Substitutions in a nanobody designed against a BTB domain

The target is a BTB domain-containing protein from Neognathae, possibly a single domain of it: MGGRVQISFPQHAAALLESLNLLRLEGKFCDVHVHVGGRIFPAHKSVLAAASPFFHDKLLLQDGARLLLPPAIDPDAFEGLLHLIYSGHGGGAGVPVGGSGGIL

The starting nanobody, numbered sequentially along its chain, is: QVQLQESGGGLVQAGGSLRLSCAASGSGDSYFFRGWYRQAPGKQREFVAISLDGLPAYAGSVKGRFTISRDNAKNTVYLQMNSLEPEDTAVYYCNVANDDDAYWGQGTQVTVSA

Co-folded model of the target and the binder:
Amino acid sequence: MGGRVQISFPQHAAALLESLNLLRLEGKFCDVHVHVGGRIFPAHKSVLAAASPFFHDKLLLQDGARLLLPPAIDPDAFEGLLHLIYSGHGGGAGVPVGGSGGIL
Amino acid sequence: QVQLQESGGGLVQAGGSLRLSCAASGSGDSYFFRGWYRQAPGKQREFVAISLDGLPAYAGSVKGRFTISRDNAKNTVYLQMNSLEPEDTAVYYCNVANDDDAYWGQGTQVTVSA
Repeated sequence: MGGRVQISFPQHAAALLESLNLLRLEGKFCDVHVHVGGRIFPAHKSVLAAASPFFHDKLLLQDGARLLLPPAIDPDAFEGLLHLIYSGHGGGAGVPVGGSGGIL
Repeated sequence: QVQLQESGGGLVQAGGSLRLSCAASGSGDSYFFRGWYRQAPGKQREFVAISLDGLPAYAGSVKGRFTISRDNAKNTVYLQMNSLEPEDTAVYYCNVANDDDAYWGQGTQVTVSA
């Protein structure tokens, strides 16, 4: 009867993203450098494209290892966006969470 | 060509709340970055909040108190400001940007009294 054991990692996606974020912070296996206001953010094209239609479209049109963002984009803002993309948990309150808001 | 109009500013007591709105007109294009900046008298304009494809980030000074959101059907971005402090007093500007272009609103005054 069910002579099989289903193996499951309930936190697999979170654990994988955490590992990818550590790789990003160490600059390992990064295939794109995002330039924002004179700062450079190494990252993984696949992660950016999966999280953001903007990056999906931009990276399809550009096959280089360097991506420039407009000067109007604040580097600290972009660093915050990167943390959200790689953690799945926003530090901001911009995404409704069903409740009093202001907390993620 | 994009025109931006901010609204929702005003005078509020410390601890209070305001919701700013920024309606965009003249654009059917996707502007992936939408944001809010502010400038207090005698200070440089500073970043407050940004949204990329609905993903938000905030300046440290407003994190946990302010929320950026958008309504794509109305081509409008919002800034919900809670637990306001006198240090939040400034003219608030909305901004939209993509690869090539950035547009700014004319600003809306927020004044927080002690």

All structures and outcomes here come from computer models, and none has been checked by experiment.

The first mutant carries Asp53→Lys in CDR2 and the nearby Tyr58→His. The binder's Asp53 lies against the target's Pro53 and hydrogen-bonds to its Ser52 and the backbone of its Phe54; Tyr58 has no stable partner. Predicted affinity is lower, so the starting design remains the reference. The binder shifts, the lysine merely leans on the target's Phe54, and the histidine grazes its Gly102 and Leu104. Lysine cannot accept hydrogen bonds as aspartate does, which may explain the loss, though the histidine could contribute.

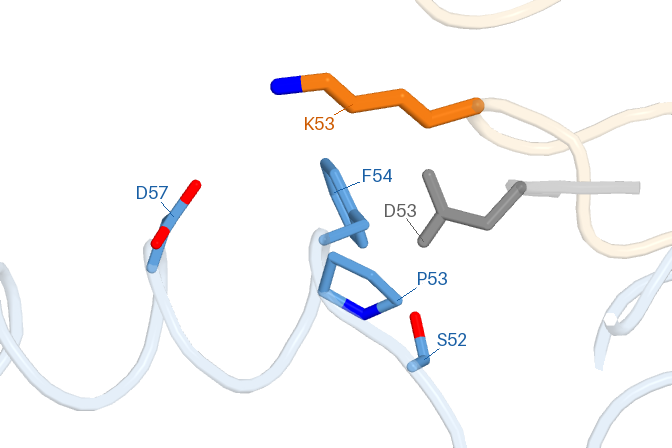
Asp53→Lys beside the target's Ser52, Pro53 and Phe54, with the old side chain gray, the new one orange and target residues blue. Dashes in these pictures mark polar contacts in a single prediction; the description keeps to bonds found in a majority of the models.

The next mutant pairs Phe32→Val in CDR1 with Gly54→Leu in CDR2. Phe32 rests on the target's Phe54, while Gly54 makes no lasting contact. Predicted affinity is essentially unchanged, and the reference stays. Valine still reaches the target's Phe54 and leucine finds no partner, suggesting that binder position 32 does not need an aromatic ring.

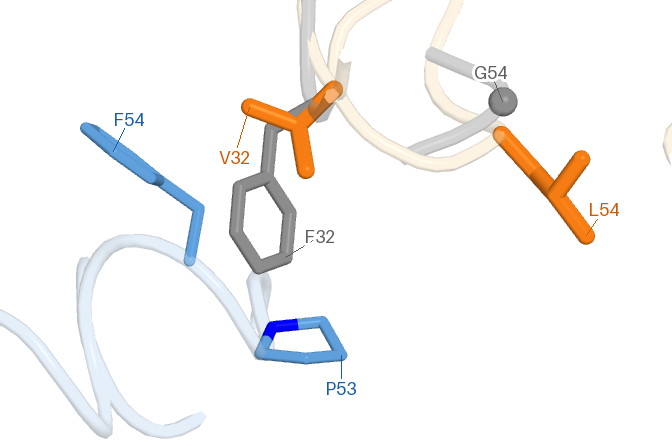
Phe32→Val and Gly54→Leu, with the target's Pro53 and Phe54.

Ile50→Leu and Ala57→Lys both alter CDR2. Ile50 sits against the target's Ile73, Ala77 and Leu81, and Ala57 against its Gly80 and Leu81. The modelled interface deteriorates, and neither is kept. As the binder repositions, leucine misses the target's Ile73 and lysine adds a contact with its Ala77. A long, charged side chain probably suits this nonpolar helix face poorly, but the two effects cannot be separated.

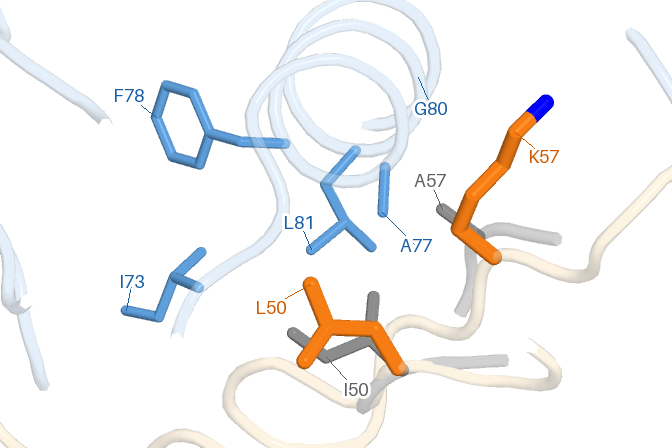
Ile50→Leu and Ala57→Lys, with the target's Ile73, Ala77, Gly80 and Leu81.

In CDR3, Ala97→Val replaces a residue that only brushes the target's Ile73. The mutant is predicted to bind more tightly and becomes the reference. Valine nestles against the target's Pro70, Ala72 and Ile73, so its extra methyl groups probably fill space along this nonpolar loop. The gain comes even though the binder's Tyr37 loses a hydrogen bond to the target's Ala72 backbone and its Ile50 leaves the target's Ile73.

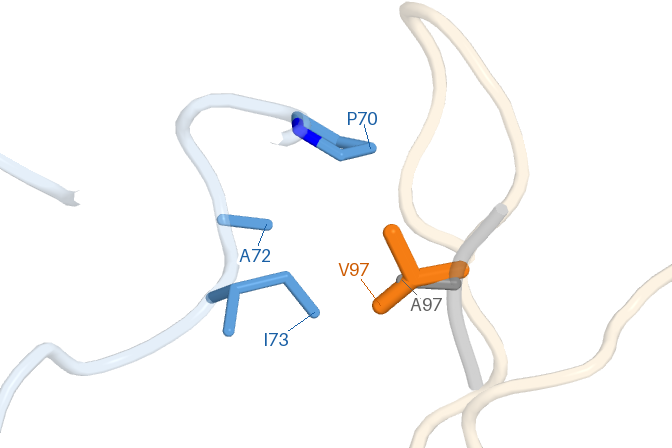
Ala97→Val, with the target's Pro70, Ala72 and Ile73.

Gly28→Val in CDR1 comes with Pro56→Ala in CDR2. Gly28 has no regular partner, and Pro56 lies on the target's Leu84. The pair is computed to be favorable, and both join Val97 in the reference. The binder settles differently, with Val28 still unengaged and Ala56 only skimming the target's Leu81, Leu84, Gly101 and Gly102. These contacts do not explain the gain; altered loop flexibility at either site might.

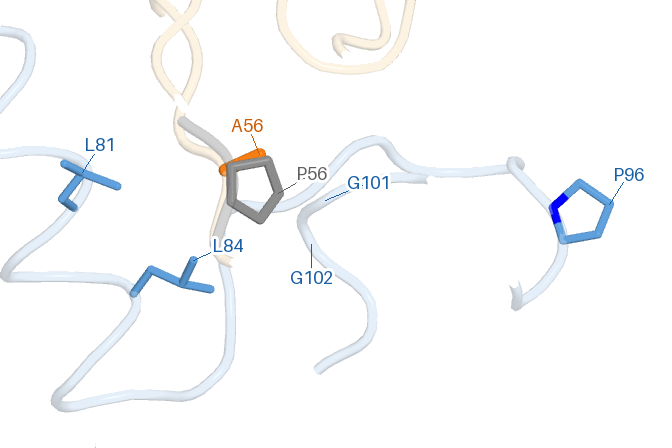
Pro56→Ala, with the target's Leu81, Leu84, Gly101 and Gly102.

Asp99→Gly changes a CDR3 residue that lies against the target's Lys58 and forms a salt bridge with it. This is predicted to weaken binding, so Asp99 stays. Glycine makes only glancing contacts, and the binder moves, drawing its Val97 off the target's Ala72. Losing the charge pair is the likeliest cause, although glycine may also loosen the loop.

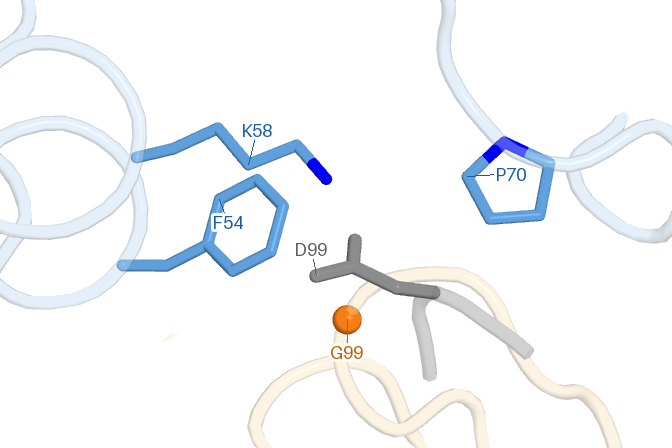
Asp99→Gly, with the target's Phe54, Lys58 and Pro70.

Further along CDR3, Ala102→Gly trims a residue in faint contact with the target's Ala72. The modelled interface is about as good as before, and the reference stands. Glycine keeps the same faint contact, so the methyl group seems to contribute little.

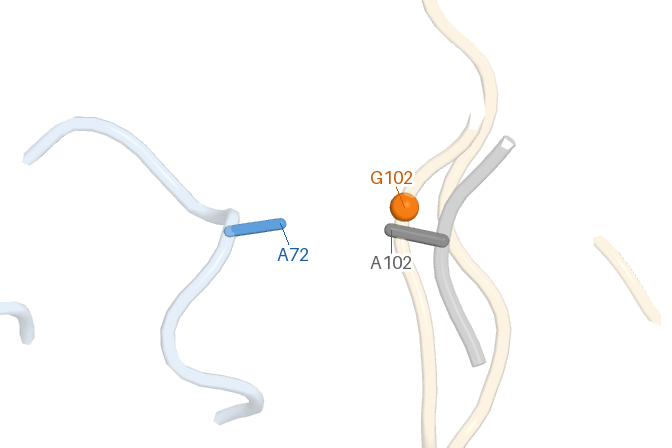
Ala102→Gly, with the target's Ala72.

Another mutant combines Asp99→Gly and Ala102→Gly, at the salt bridge to the target's Lys58 and the light contact with its Ala72. It is predicted to bind more weakly and is set aside. Gly99 just grazes the target's Pro70, and Gly102 stays near its Ala72. The single mutants point to position 99 as the cause.

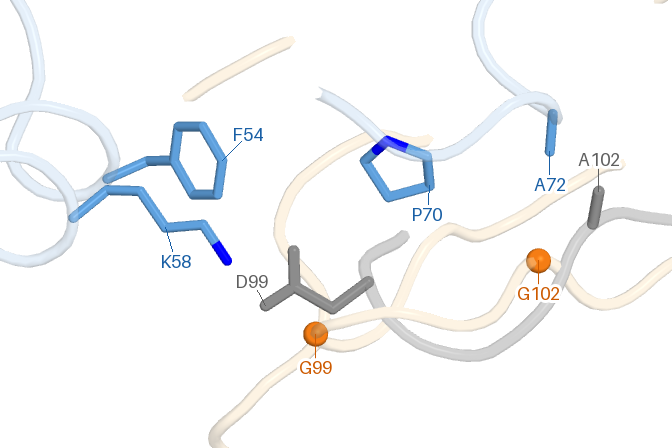
Asp99→Gly and Ala102→Gly, with the target's Phe54, Lys58, Pro70 and Ala72.

Asp100→Glu lengthens a CDR3 side chain that has no consistent contact with the target. Predicted affinity holds level, leaving the reference as it is. The binder shifts, but glutamate finds no partner either. Unlike its neighbor at position 99, this acid appears to lie outside the interface.

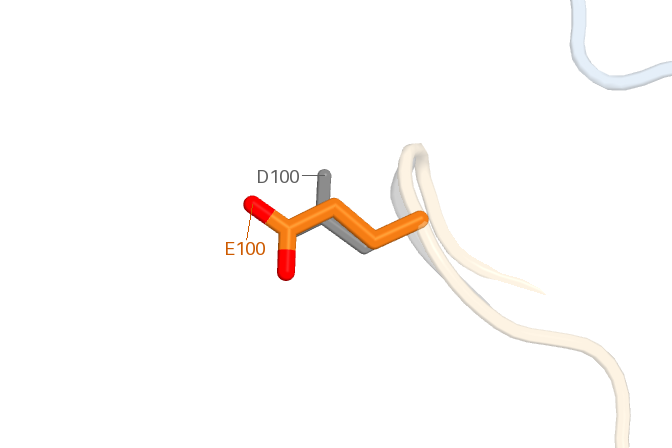
Asp100→Glu, with no target residue near enough to draw.

Ala56→Thr is next tried with Asp99→Gly. Ala56 skims the target's Leu81, Leu84, Gly101 and Gly102, and Asp99 pairs with its Lys58. The combination is computed to be unfavorable and is dropped. Threonine brushes only the leucines, the salt bridge is gone, and the binder's Val97 again slips off the target's Ala72. Asp99→Gly could account for this alone, so we learn little about threonine.

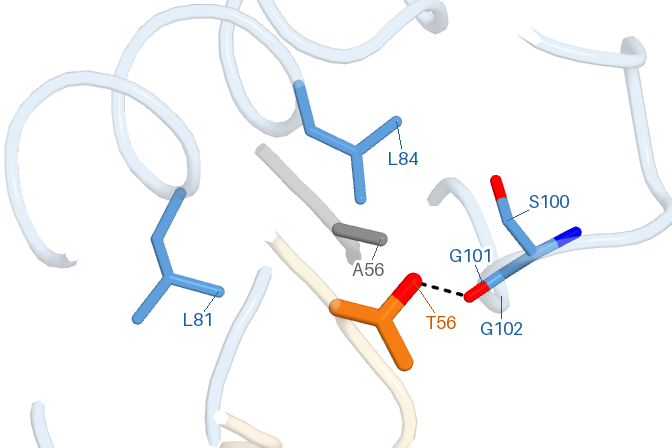
Ala56→Thr, with the target's Leu81, Leu84, Gly101 and Gly102.

Phe32→Asp and Leu55→Arg put charges in CDR1 and CDR2. Phe32 touches the target's Phe54, and Leu55 covers its Leu84 and Ile85. The modelled interface deteriorates, so the reference is retained. Asp32 has no stable contact, while arginine keeps leucine's partners and hydrogen-bonds to the target's Ala51 backbone. The binder moves, gaining hydrogen bonds through Tyr37, but its Leu52 leaves the target's Phe55 and its Asp53 loses the bond to the target's Phe54 backbone. Accommodating arginine on a hydrophobic patch may disturb its CDR2 neighbors, though neither substitution is tested alone.

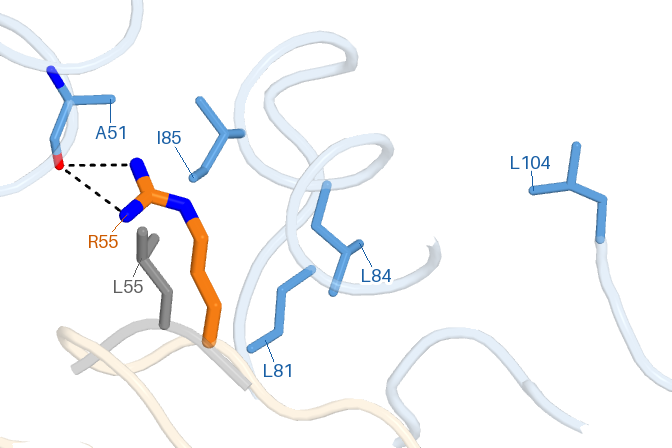
Leu55→Arg, with the target's Ala51, Leu81, Leu84 and Ile85.

Gly54→His is paired with Tyr58→Lys. Gly54 has no firm contact, and Tyr58 now grazes the target's Gly101. The pair is computed to be roughly neutral and is not adopted. Histidine meets the target's Ser100, and lysine brushes its Gly91 and Gly94. This glycine-rich stretch is probably flexible and offers little to grip.

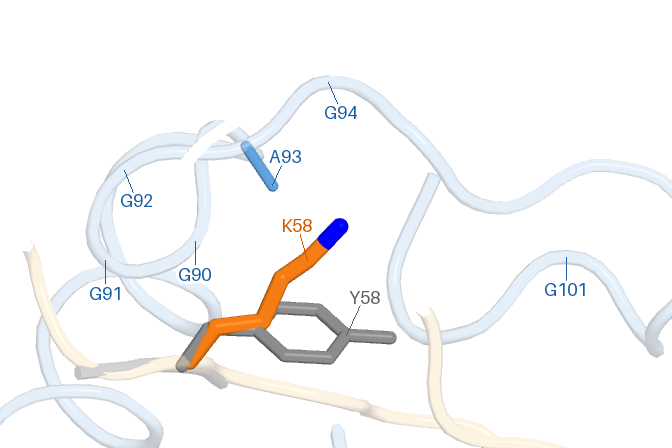
Tyr58→Lys, with the target's Gly91, Gly94 and Gly101.

Gly54→Ser and Ala56→Phe enlarge the unengaged Gly54 and the alanine that skims the target's Leu81, Leu84, Gly101 and Gly102. There is no clear change in predicted affinity, and the reference carries on. Serine has no partner, and phenylalanine makes only slight contact with the target's Leu84, Gly90 and Gly102. The ring apparently finds no pocket to fill.

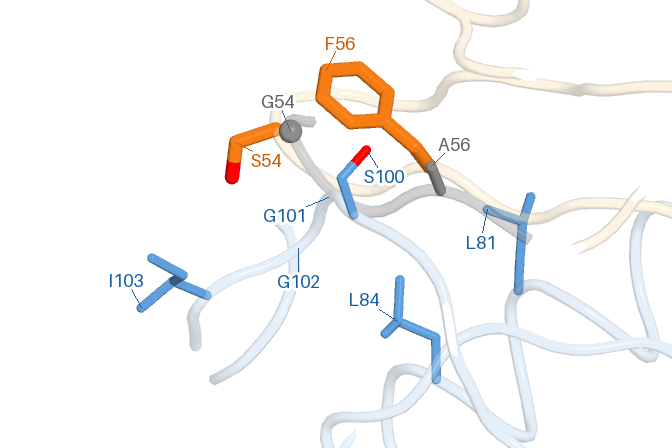
Gly54→Ser and Ala56→Phe, with the target's Leu81, Leu84, Gly101 and Gly102.

Phe32→Asp returns alongside Asp99→Gly, replacing the residues that meet the target's Phe54 and Lys58. Predicted affinity is lower, and the mutant is discarded. Asp32 does reach the target's Phe54, but the salt bridge disappears and the binder's Val97 leaves the target's Ala72. This resembles Asp99→Gly alone, so it is weak evidence against Asp32.

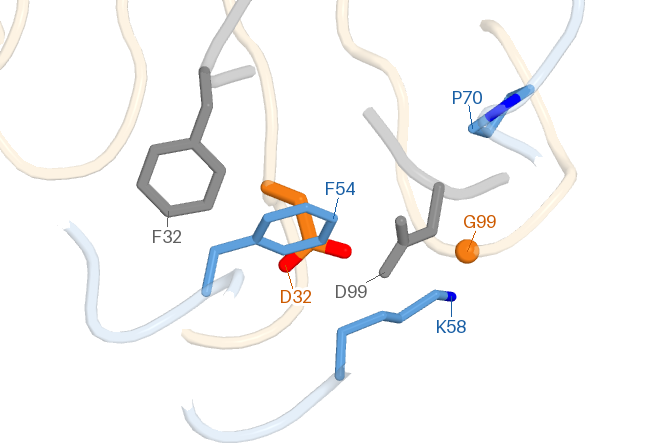
Phe32→Asp and Asp99→Gly, with the target's Phe54, Lys58 and Pro70.

Asn98→Gln extends a CDR3 residue that lightly touches the target's Pro70. The substitution is predicted to weaken binding, and Asn98 is kept. Glutamine holds no contact, and the binder's Asp99 loses its salt bridge. The binder's Phe32 and Leu52 also part from the target's Phe54 and Leu81, respectively, although its Tyr31 gains contacts. Asn98 may help position its neighbors, which would let a peripheral residue matter indirectly.

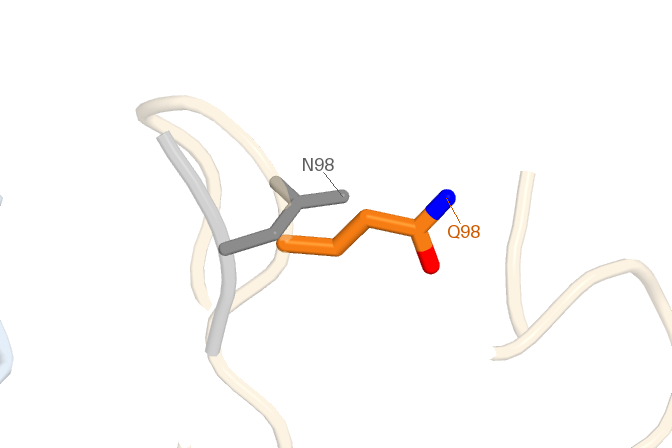
Asn98→Gln, with no target residue close enough to show.

Phe32→Asp is now combined with Gly54→Asp. In the reference, Phe32 rests on the target's Phe54, and Gly54 is unengaged. The modelled interface improves, and this mutant becomes the reference. Asp32 keeps the contact with the target's Phe54, while Asp54 just brushes its Gly102 and Ile103. Neither forms a salt bridge, so the contacts leave the gain unexplained, and neither can be credited alone. Asp32's earlier setbacks may have come from the substitutions that accompanied it.

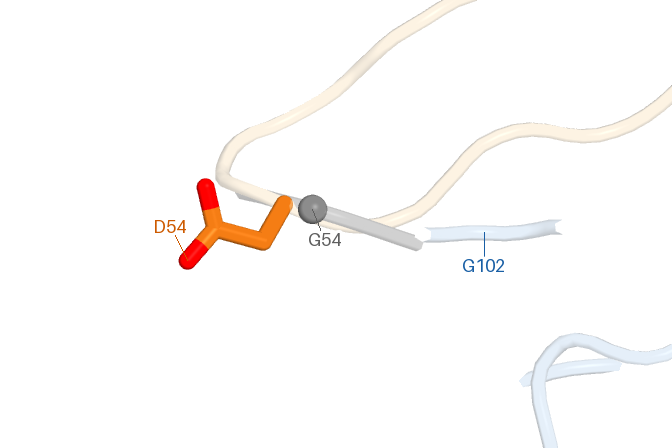
Gly54→Asp, with the target's Gly102.

This mutant is the best overall, carrying Gly28→Val, Phe32→Asp, Gly54→Asp, Pro56→Ala and Ala97→Val. It is predicted to bind far more tightly than the starting design, with moderate confidence in the modelled interface.

Its sequence is: QVQLQESGGGLVQAGGSLRLSCAASGSVDSYDFRGWYRQAPGKQREFVAISLDDLAAYAGSVKGRFTISRDNAKNTVYLQMNSLEPEDTAVYYCNVVNDDDAYWGQGTQVTVSA

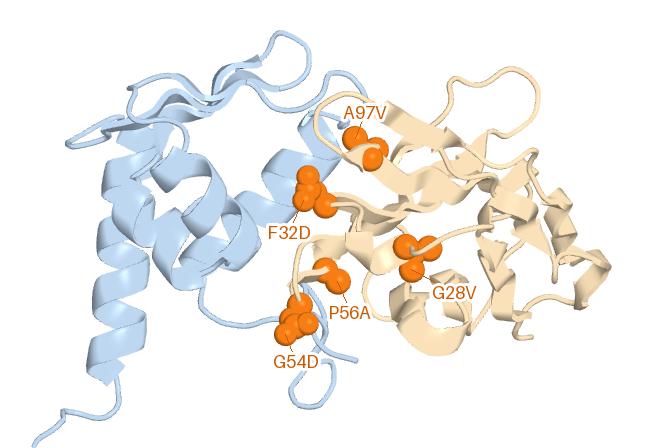
The whole final complex, with the target pale blue, the binder pale orange and side chains that differ from the start as orange spheres.

For this target, the predictions favor a hydrophobic center with specific polar anchors. The binder's Phe33, Phe47, Ile50, Leu52, Leu55 and small Ala57 cover the target's Phe54, Phe55, Ile73, Ala77, Gly80, Leu81, Leu84 and Ile85. Valine at binder position 97 suits the target's Pro70, Ala72 and Ile73, and is the only gain traced to a single substitution. The best-supported anchor is the binder's Asp99, paired with the target's Lys58 and perhaps held in place by the binder's Asn98. A hydrogen-bond acceptor at binder position 53 also appears useful, facing the target's Ser52 and Phe54 backbone.

Binder positions 32, 54, 56, 100 and 102 seem more tolerant, and the favored design has aspartates at 32 and 54, alanine at 56 and valine at 28. The models argue against glycine at 99 and glutamine at 98 and, less firmly because they are tested only in pairs, against long, positively charged side chains at 53, 55 and 57.